Designing a minibinder against a Paenibacillus SGNH/GDSL hydrolase

How does a small protein hold a surface that offers both greasy side chains and a strand's polar backbone? It must shield the first from water while supplying hydrogen bonds to the second. That is the problem this site, on an SGNH/GDSL hydrolase family protein from Paenibacillus, poses for a 63-residue minibinder.

The target, possibly one domain of the protein: MGGRNDFSSGTTAFGNINTSPSSTDTFYGALKHVAEGLIQRYPTNLIVFLTPPHGSSTAVPEYLPNPVTGRVYSEYIAAIKEVASLYSIPVCDLWNIAGIQPLLKVHKNLYFTGENGVPDGLHPNQAGHSRLASRIVGFLNTL

The starting binder: MLLARTEDGLAYFVAKSKEEVIKGLKAALKRAIEEGGEMEPIVPPSEVAKLDEDEGVDIDDVD

Co-folded model of the target and the binder:
């Protein structure tokens, strides 16, 4: 699942729900900018935001605060959902609905792959992709 | 169908219908099963921010 670590590795300030969409140097501002741009470009299409699933990468652990913003990964998840709600954009909240938590070895071994066949808690294997796809389809069926 | 990820890591898709998305996901999953665990990403890289070109990654086109 590409992009899992990008939320927590940026130099962008965090912002809040009142941050202007023109303040694209903030997480909230950039989210609003994207949401507004997508609606303006695709006013009648289905637009869905997806949160990333959990990972167990040691490079940017989800339970530690981002050194620039001071925020843990779950706060980034919450911001995505908050901004999406402002624009009435559906969220496929894989963080909460994927049913994959690689901080537990049983899930890391079941759903991840890696270098030399050692699960890295970052790159889903075939079973991991299958579970993610199943959860995305389940979400889509609610729309 | 457009599948993309922003520089900040937000994943999103834009589609004409949920059926278009479901079909694409099923095709990607079928390919992954047939290839024995090596898989193309279900969510494409988002470093390409050229929405005005109308070129998205169709999940059906993932090999």

Every structure here is predicted, and every verdict on binding comes from those predictions, with nothing measured. Each mutant of the binder is made from and compared with the current lead, initially the starting design, and its changes carry forward only if it takes the lead.

1. What does Val14Ser + Ile42Glu do? Val14, on the binder's second strand, rests against target Tyr42, Asn45 and Ile47, while loop residue Ile42 grazes target His129 and Ala133. Computed binding goes down sharply, and no reliable complex emerges. Losing nonpolar contact is a plausible cause, though either change could be responsible.

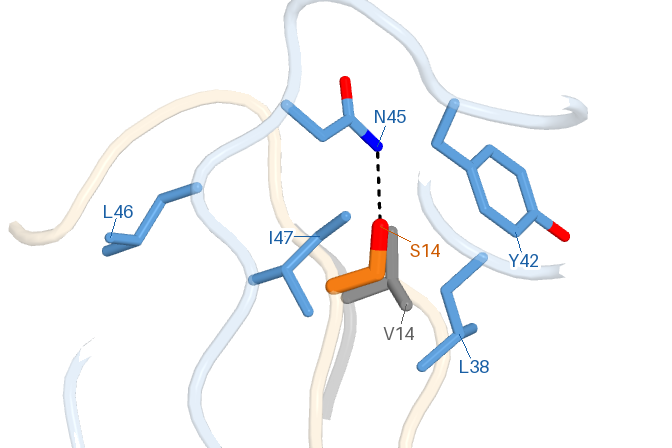
Val14Ser near target Tyr42, Asn45 and Ile47, with the old side chain gray, the new one orange and target residues blue. These views use one predicted model apiece and draw its polar contacts as dashes; the text counts only contacts that most of the models share.

2. Does moving one methyl branch matter, as in Ile33Leu? Ile33, in the binder's first helix, touches target Gln126. The mutant ranks lower. Leucine touches the same residue, so the contacts leave the loss unexplained.

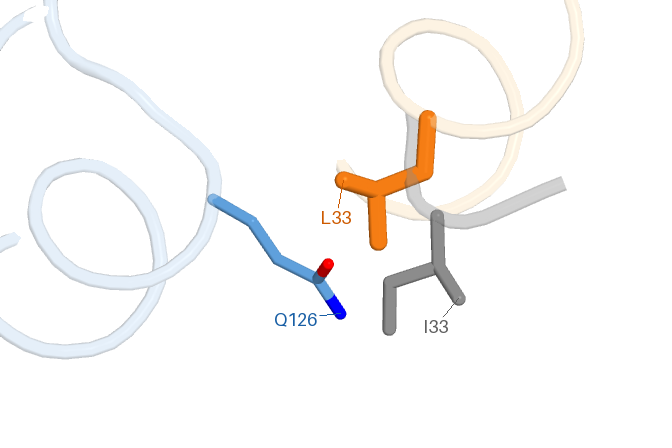
Ile33Leu beside target Gln126, with the old binder laid onto the new pose.

3. How does Arg5Leu + Leu10Phe + Lys18Ile fare? On the binder's strands, Arg5 forms a salt bridge with target Asp6, and Leu10 sits among target Leu31, Val34, Phe49 and Ile80. Helical Lys18 meets target Leu140 and the Leu143 backbone. The mutant is expected to be a much weaker binder and cannot be placed with confidence. Lost polar bonds or crowding by phenylalanine could explain it.

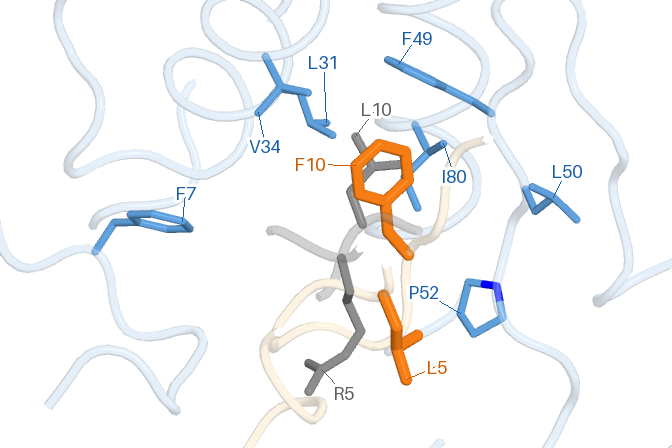
Leu10Phe and Arg5Leu with target Phe7, Leu31, Val34, Phe49 and Ile80.

4. What about Tyr12Arg, where the binder's second strand lays a ring against target Leu38 and Phe49? This change is predicted to diminish binding greatly. No convincing arrangement remains, probably because a charge is costly to bury against these hydrocarbons.

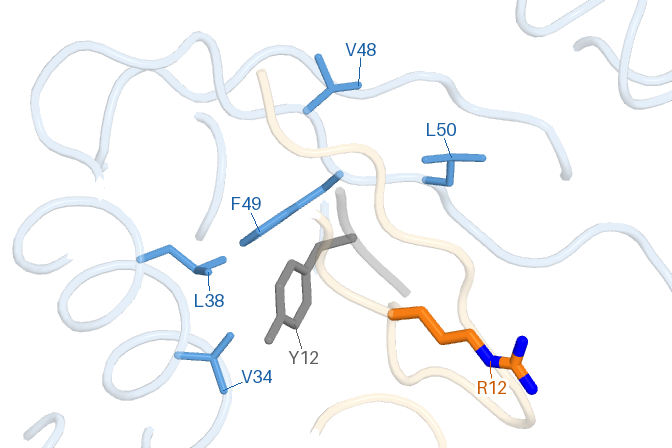
Tyr12Arg with target Val34, Leu38 and Phe49.

5. And Tyr12Ile + Phe13Ile? Tyr12 touches target Leu38 and Phe49, while Phe13 covers target Leu46, Val48, Leu50 and Leu140. The pair is superior by the score and becomes the current lead. Ile12 keeps target Phe49, and Ile13 keeps target Leu50 and the backbone hydrogen bond to Val48. Side-chain contact shrinks, so the benefit may come from the preference of beta-branched residues for strands.

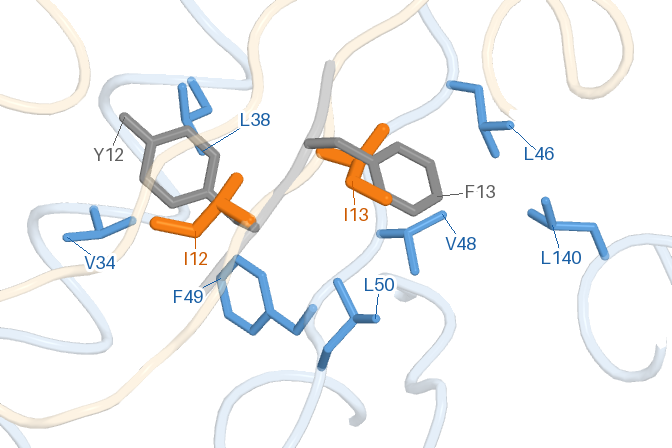
Tyr12Ile and Phe13Ile with target Leu38, Val48, Phe49 and Leu50.

6. What happens when Glu7Pro + Pro45Ala adds one proline and removes another? Loop residue Glu7 brushes target Asp6, and Pro45, in the binder's second helix, leans on target Ala30. Computed binding goes down. Pro7 meets target Asp6, but the binder shifts and its second helix loses target Ala30, Val34 and Gly37, which may account for the decline.

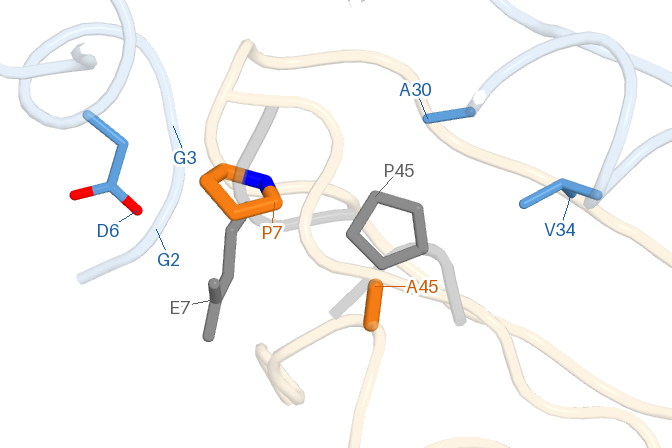
Glu7Pro and Pro45Ala with target Asp6, Ala30 and Val34.

7. Where does Asp8Glu + Ile13Arg land? The binder's loop residue Asp8 lies against target Phe27, and Ile13 holds target Val48 and Leu50. It ranks far lower, with no dependable docking. Arginine in a nonpolar stretch is the likelier culprit, although the longer acid is not tested separately.

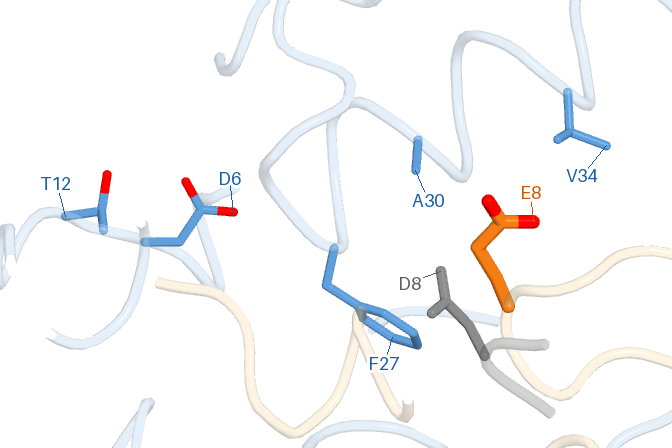
Asp8Glu with target Asp6, Phe27 and Ala30.

8. What follows from Ala15Thr + Met39Ser? Ala15, on the second strand, pairs its backbone with target Leu46, and loop residue Met39 touches target His129. The result is inferior by the score. Thr15 keeps the pairing and adds packing, while Ser39 has no lasting contact. The loss may reflect the shortened loop side chain or extra bulk on the strand.

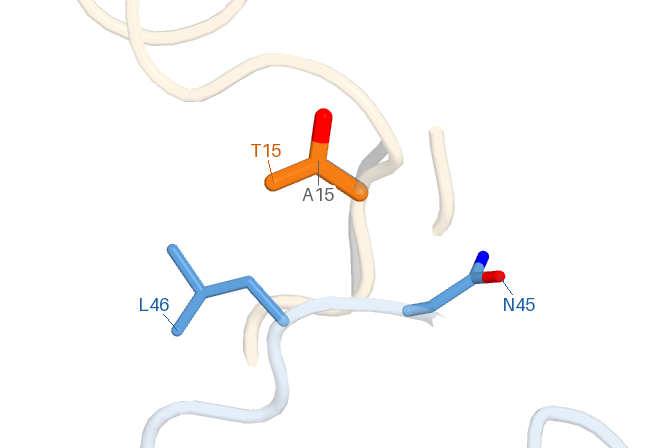
Ala15Thr beside target Asn45 and Leu46.

9. How about Arg5Asn + Lys18Ile + Glu53Val? In the current lead, Arg5 has no regular partner, Lys18 rests on target Leu140, and loop residue Glu53 hydrogen-bonds to target Tyr42 and Asn45. A far weaker binder is expected, and its placement is uncertain. Removing polar groups at binder positions 18 and 53 may be to blame.

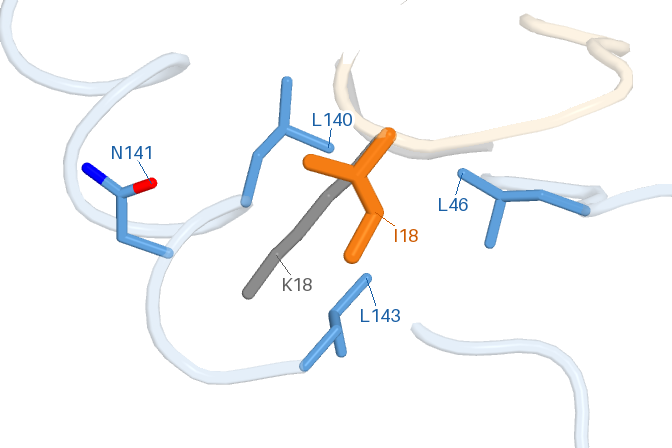
Lys18Ile with target Leu140, Asn141 and Leu143.

10. What does Val21Ala do where the binder's first helix meets target Leu140? It is predicted to boost binding, and this mutant becomes the current lead. Ala21 still touches that leucine, binder Ile22 joins it, and binder Lys18 trades its own contact there for hydrogen bonds to the backbone of target Asn141 and Leu143. The smaller side chain probably lets the helix settle more comfortably.

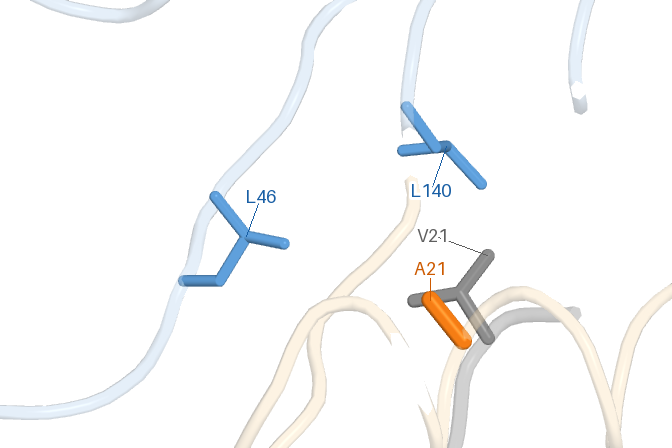
Val21Ala with target Leu46 and Leu140.

11. What if Ile12Val trims the strand residue now touching target Leu38 and Phe49? Computed binding is about the same, so isoleucine stays. Valine reaches both partners, suggesting that the extra carbon contributes little.

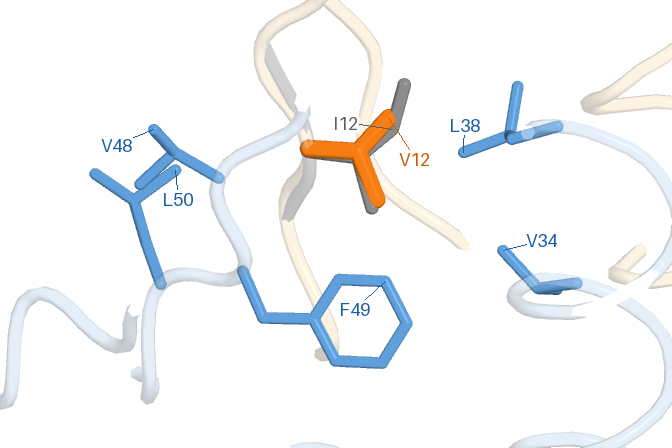
Ile12Val with target Val34, Leu38 and Phe49.

12. How does the strand respond to Ile12Tyr + Ala15Gln? Ile12 contacts target Leu38 and Phe49, and Ala15 pairs with target Leu46. The mutant ranks far lower. Those contacts survive, but binder Ala49 and Lys50 lose backbone hydrogen bonds to target Arg41. Added bulk may disturb that neighboring segment, though neither change is isolated.

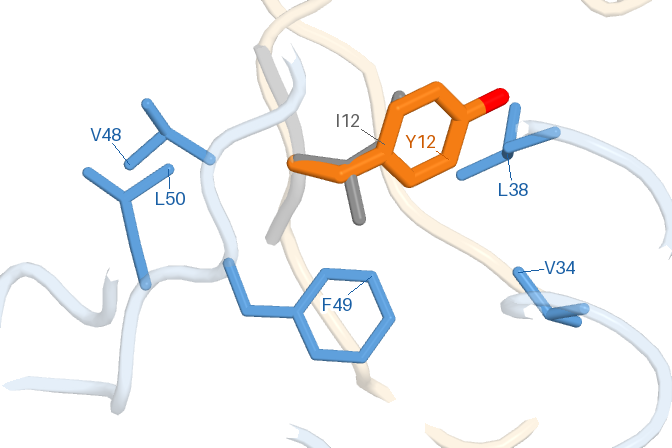
Ile12Tyr with target Val34, Leu38 and Phe49.

13. Does Leu29Thr make a difference where the first helix lies on target His129 and Ser130? The ranking hardly moves, and the current lead stands. Threonine touches target His129 and Ala133, apparently an even exchange.

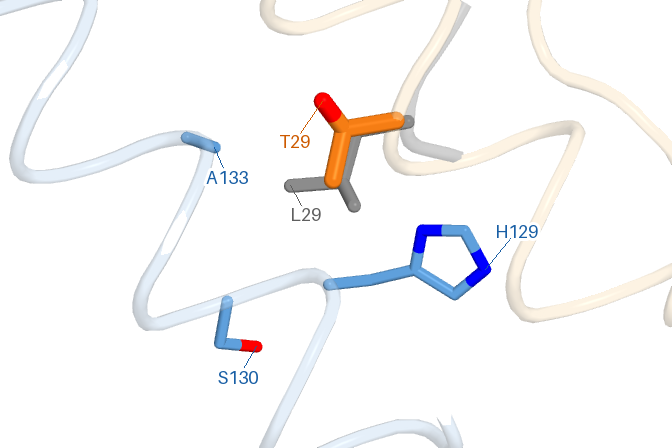
Leu29Thr with target His129, Ser130 and Ala133.

14. What comes of Ala32Val, at a first-helix position with no consistent target contact? The two designs are about level by the score, and alanine is retained. Val32 reaches target His129 as binder Met39 lets go of it, so the effects may cancel.

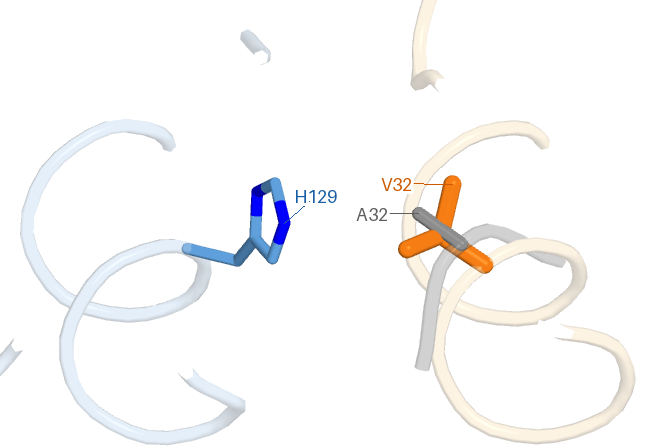
Ala32Val beside target His129.

15. What should we expect of Ala11Gln + Leu25Phe + Asp52Pro? Strand residue Ala11 pairs with target Leu50 and touches Met1, helical Leu25 meets target Ala133 and Ile136, and loop residue Asp52 forms a salt bridge with target Arg41. Computed binding goes up, making this the current lead. Gln11 preserves the pairing, Phe25 extends to target Val137, and Pro52 gives up the salt bridge. Binder Lys26 also gains target Val137. Broader helix packing may be the reason, but the credit belongs to the set.

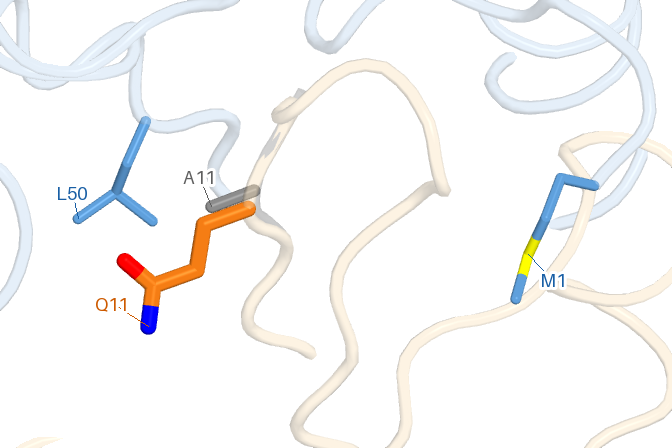
Ala11Gln with target Met1 and Leu50.

16. How does Glu40Phe + Pro45Ala compare? Loop residue Glu40 lacks a steady partner, and Pro45 sits on target Ala30. Predicted binding is essentially unchanged, and neither change is kept. Phe40 finds target Leu50 while Ala45 only skims the surface, so a gain may offset a loss, or both may matter little.

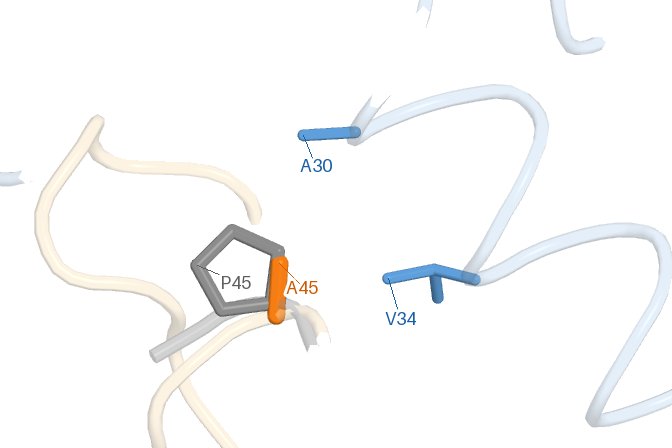
Pro45Ala with target Ala30 and Val34.

17. What happens when Ala21Met + Phe25Met + Val48Phe redistributes bulk on the binder's helices? Ala21 touches target Leu140, Phe25 spans target Ala133, Ile136 and Val137, and binder Val48 meets target Val34 and Leu38. The mutant is expected to be a weaker binder. Met21 adds target Leu46 and Val48, and Phe48 keeps the old partners, but Met25 holds only target Ile136. Crowding or the missing ring could outweigh the added contact.

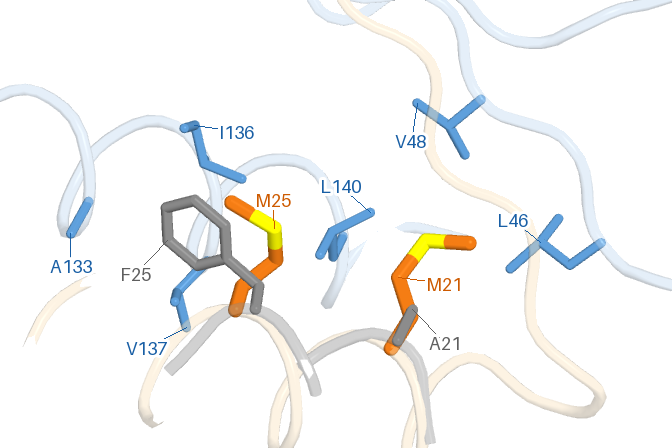
Ala21Met and Phe25Met with target Leu46, Ile136, Val137 and Leu140.

18. Where does Phe25Ile + Arg31Lys + Pro45Ala rank? Phe25 covers target Ala133, Ile136 and Val137, first-helix Arg31 has no lasting target contact, and Pro45 meets target Ala30. It ranks lower. Ile25 misses target Val137, Lys31 remains unengaged, and Ala45 merely brushes target Val34. Reduced coverage at binder position 25 is a plausible contributor.

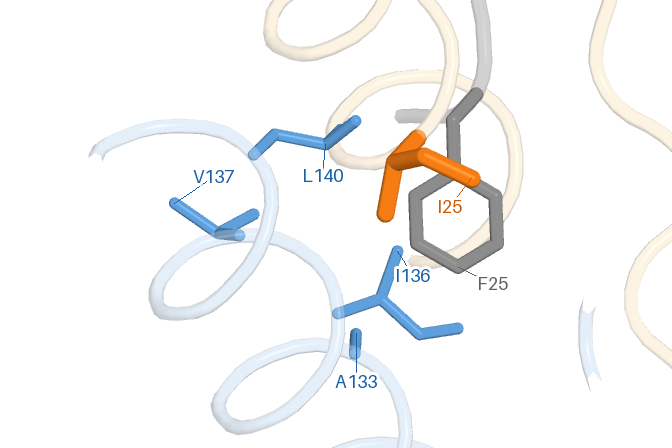
Phe25Ile with target Ala133, Ile136 and Val137.

19. What does Gly9Leu + Lys18Ser + Ala49Leu bring? Strand residue Gly9 grazes target Leu50 and Pro52, Lys18 holds target Asn141 and Leu143, and second-helix Ala49 meets target Gly37 and Arg41. The combination is predicted to diminish binding severely. The binder shifts, with Leu9 against target Phe27, Tyr73 and Tyr76, Leu49 against target His33 and Val34, and Ser18 keeping only target Leu143. The larger leucines may force it out of position.

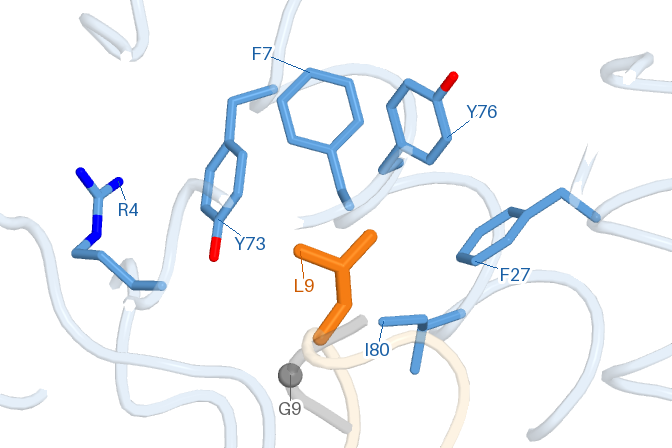
Gly9Leu with target Phe27, Tyr73 and Tyr76.

The best design overall is mutant 15, which ranks far higher than the start and carries Ala11Gln + Tyr12Ile + Phe13Ile + Val21Ala + Leu25Phe + Asp52Pro.

Its sequence: MLLARTEDGLQIIVAKSKEEAIKGFKAALKRAIEEGGEMEPIVPPSEVAKLPEDEGVDIDDVD

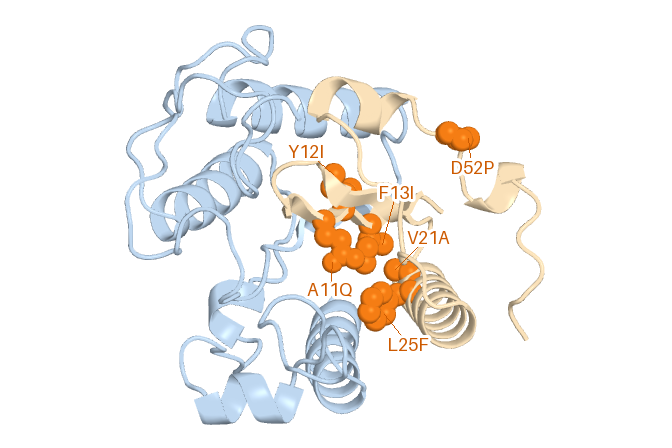
The final complex, with the target pale blue, the binder pale orange and side chains that differ from the start as orange spheres.

So what does this target want? The predictions favor a binder strand whose positions 11, 13 and 15 pair, backbone to backbone, with target Leu50, Val48 and Leu46. Its favored nonpolar side chains are leucine at 10, isoleucine or valine at 12, isoleucine at 13 and valine at 14.

On the binder's first helix, they favor a small alanine at 21 against target Leu140. On evidence from combined changes, they also favor phenylalanine at 25 across target Ala133, Ile136 and Val137, and lysine at 18 near the target's terminal backbone. Binder Val48, Ala49, Leu51 and Glu53 complete the modelled interface along target Val34 to Tyr42.

The clearest thing to avoid is arginine at binder position 12, and leucine at 33 carries a smaller predicted cost. Arginine at 13, serine at 14, loss of Lys18 and extra bulk at 9, 15 or 49 are also suspect, though each appears only alongside other changes.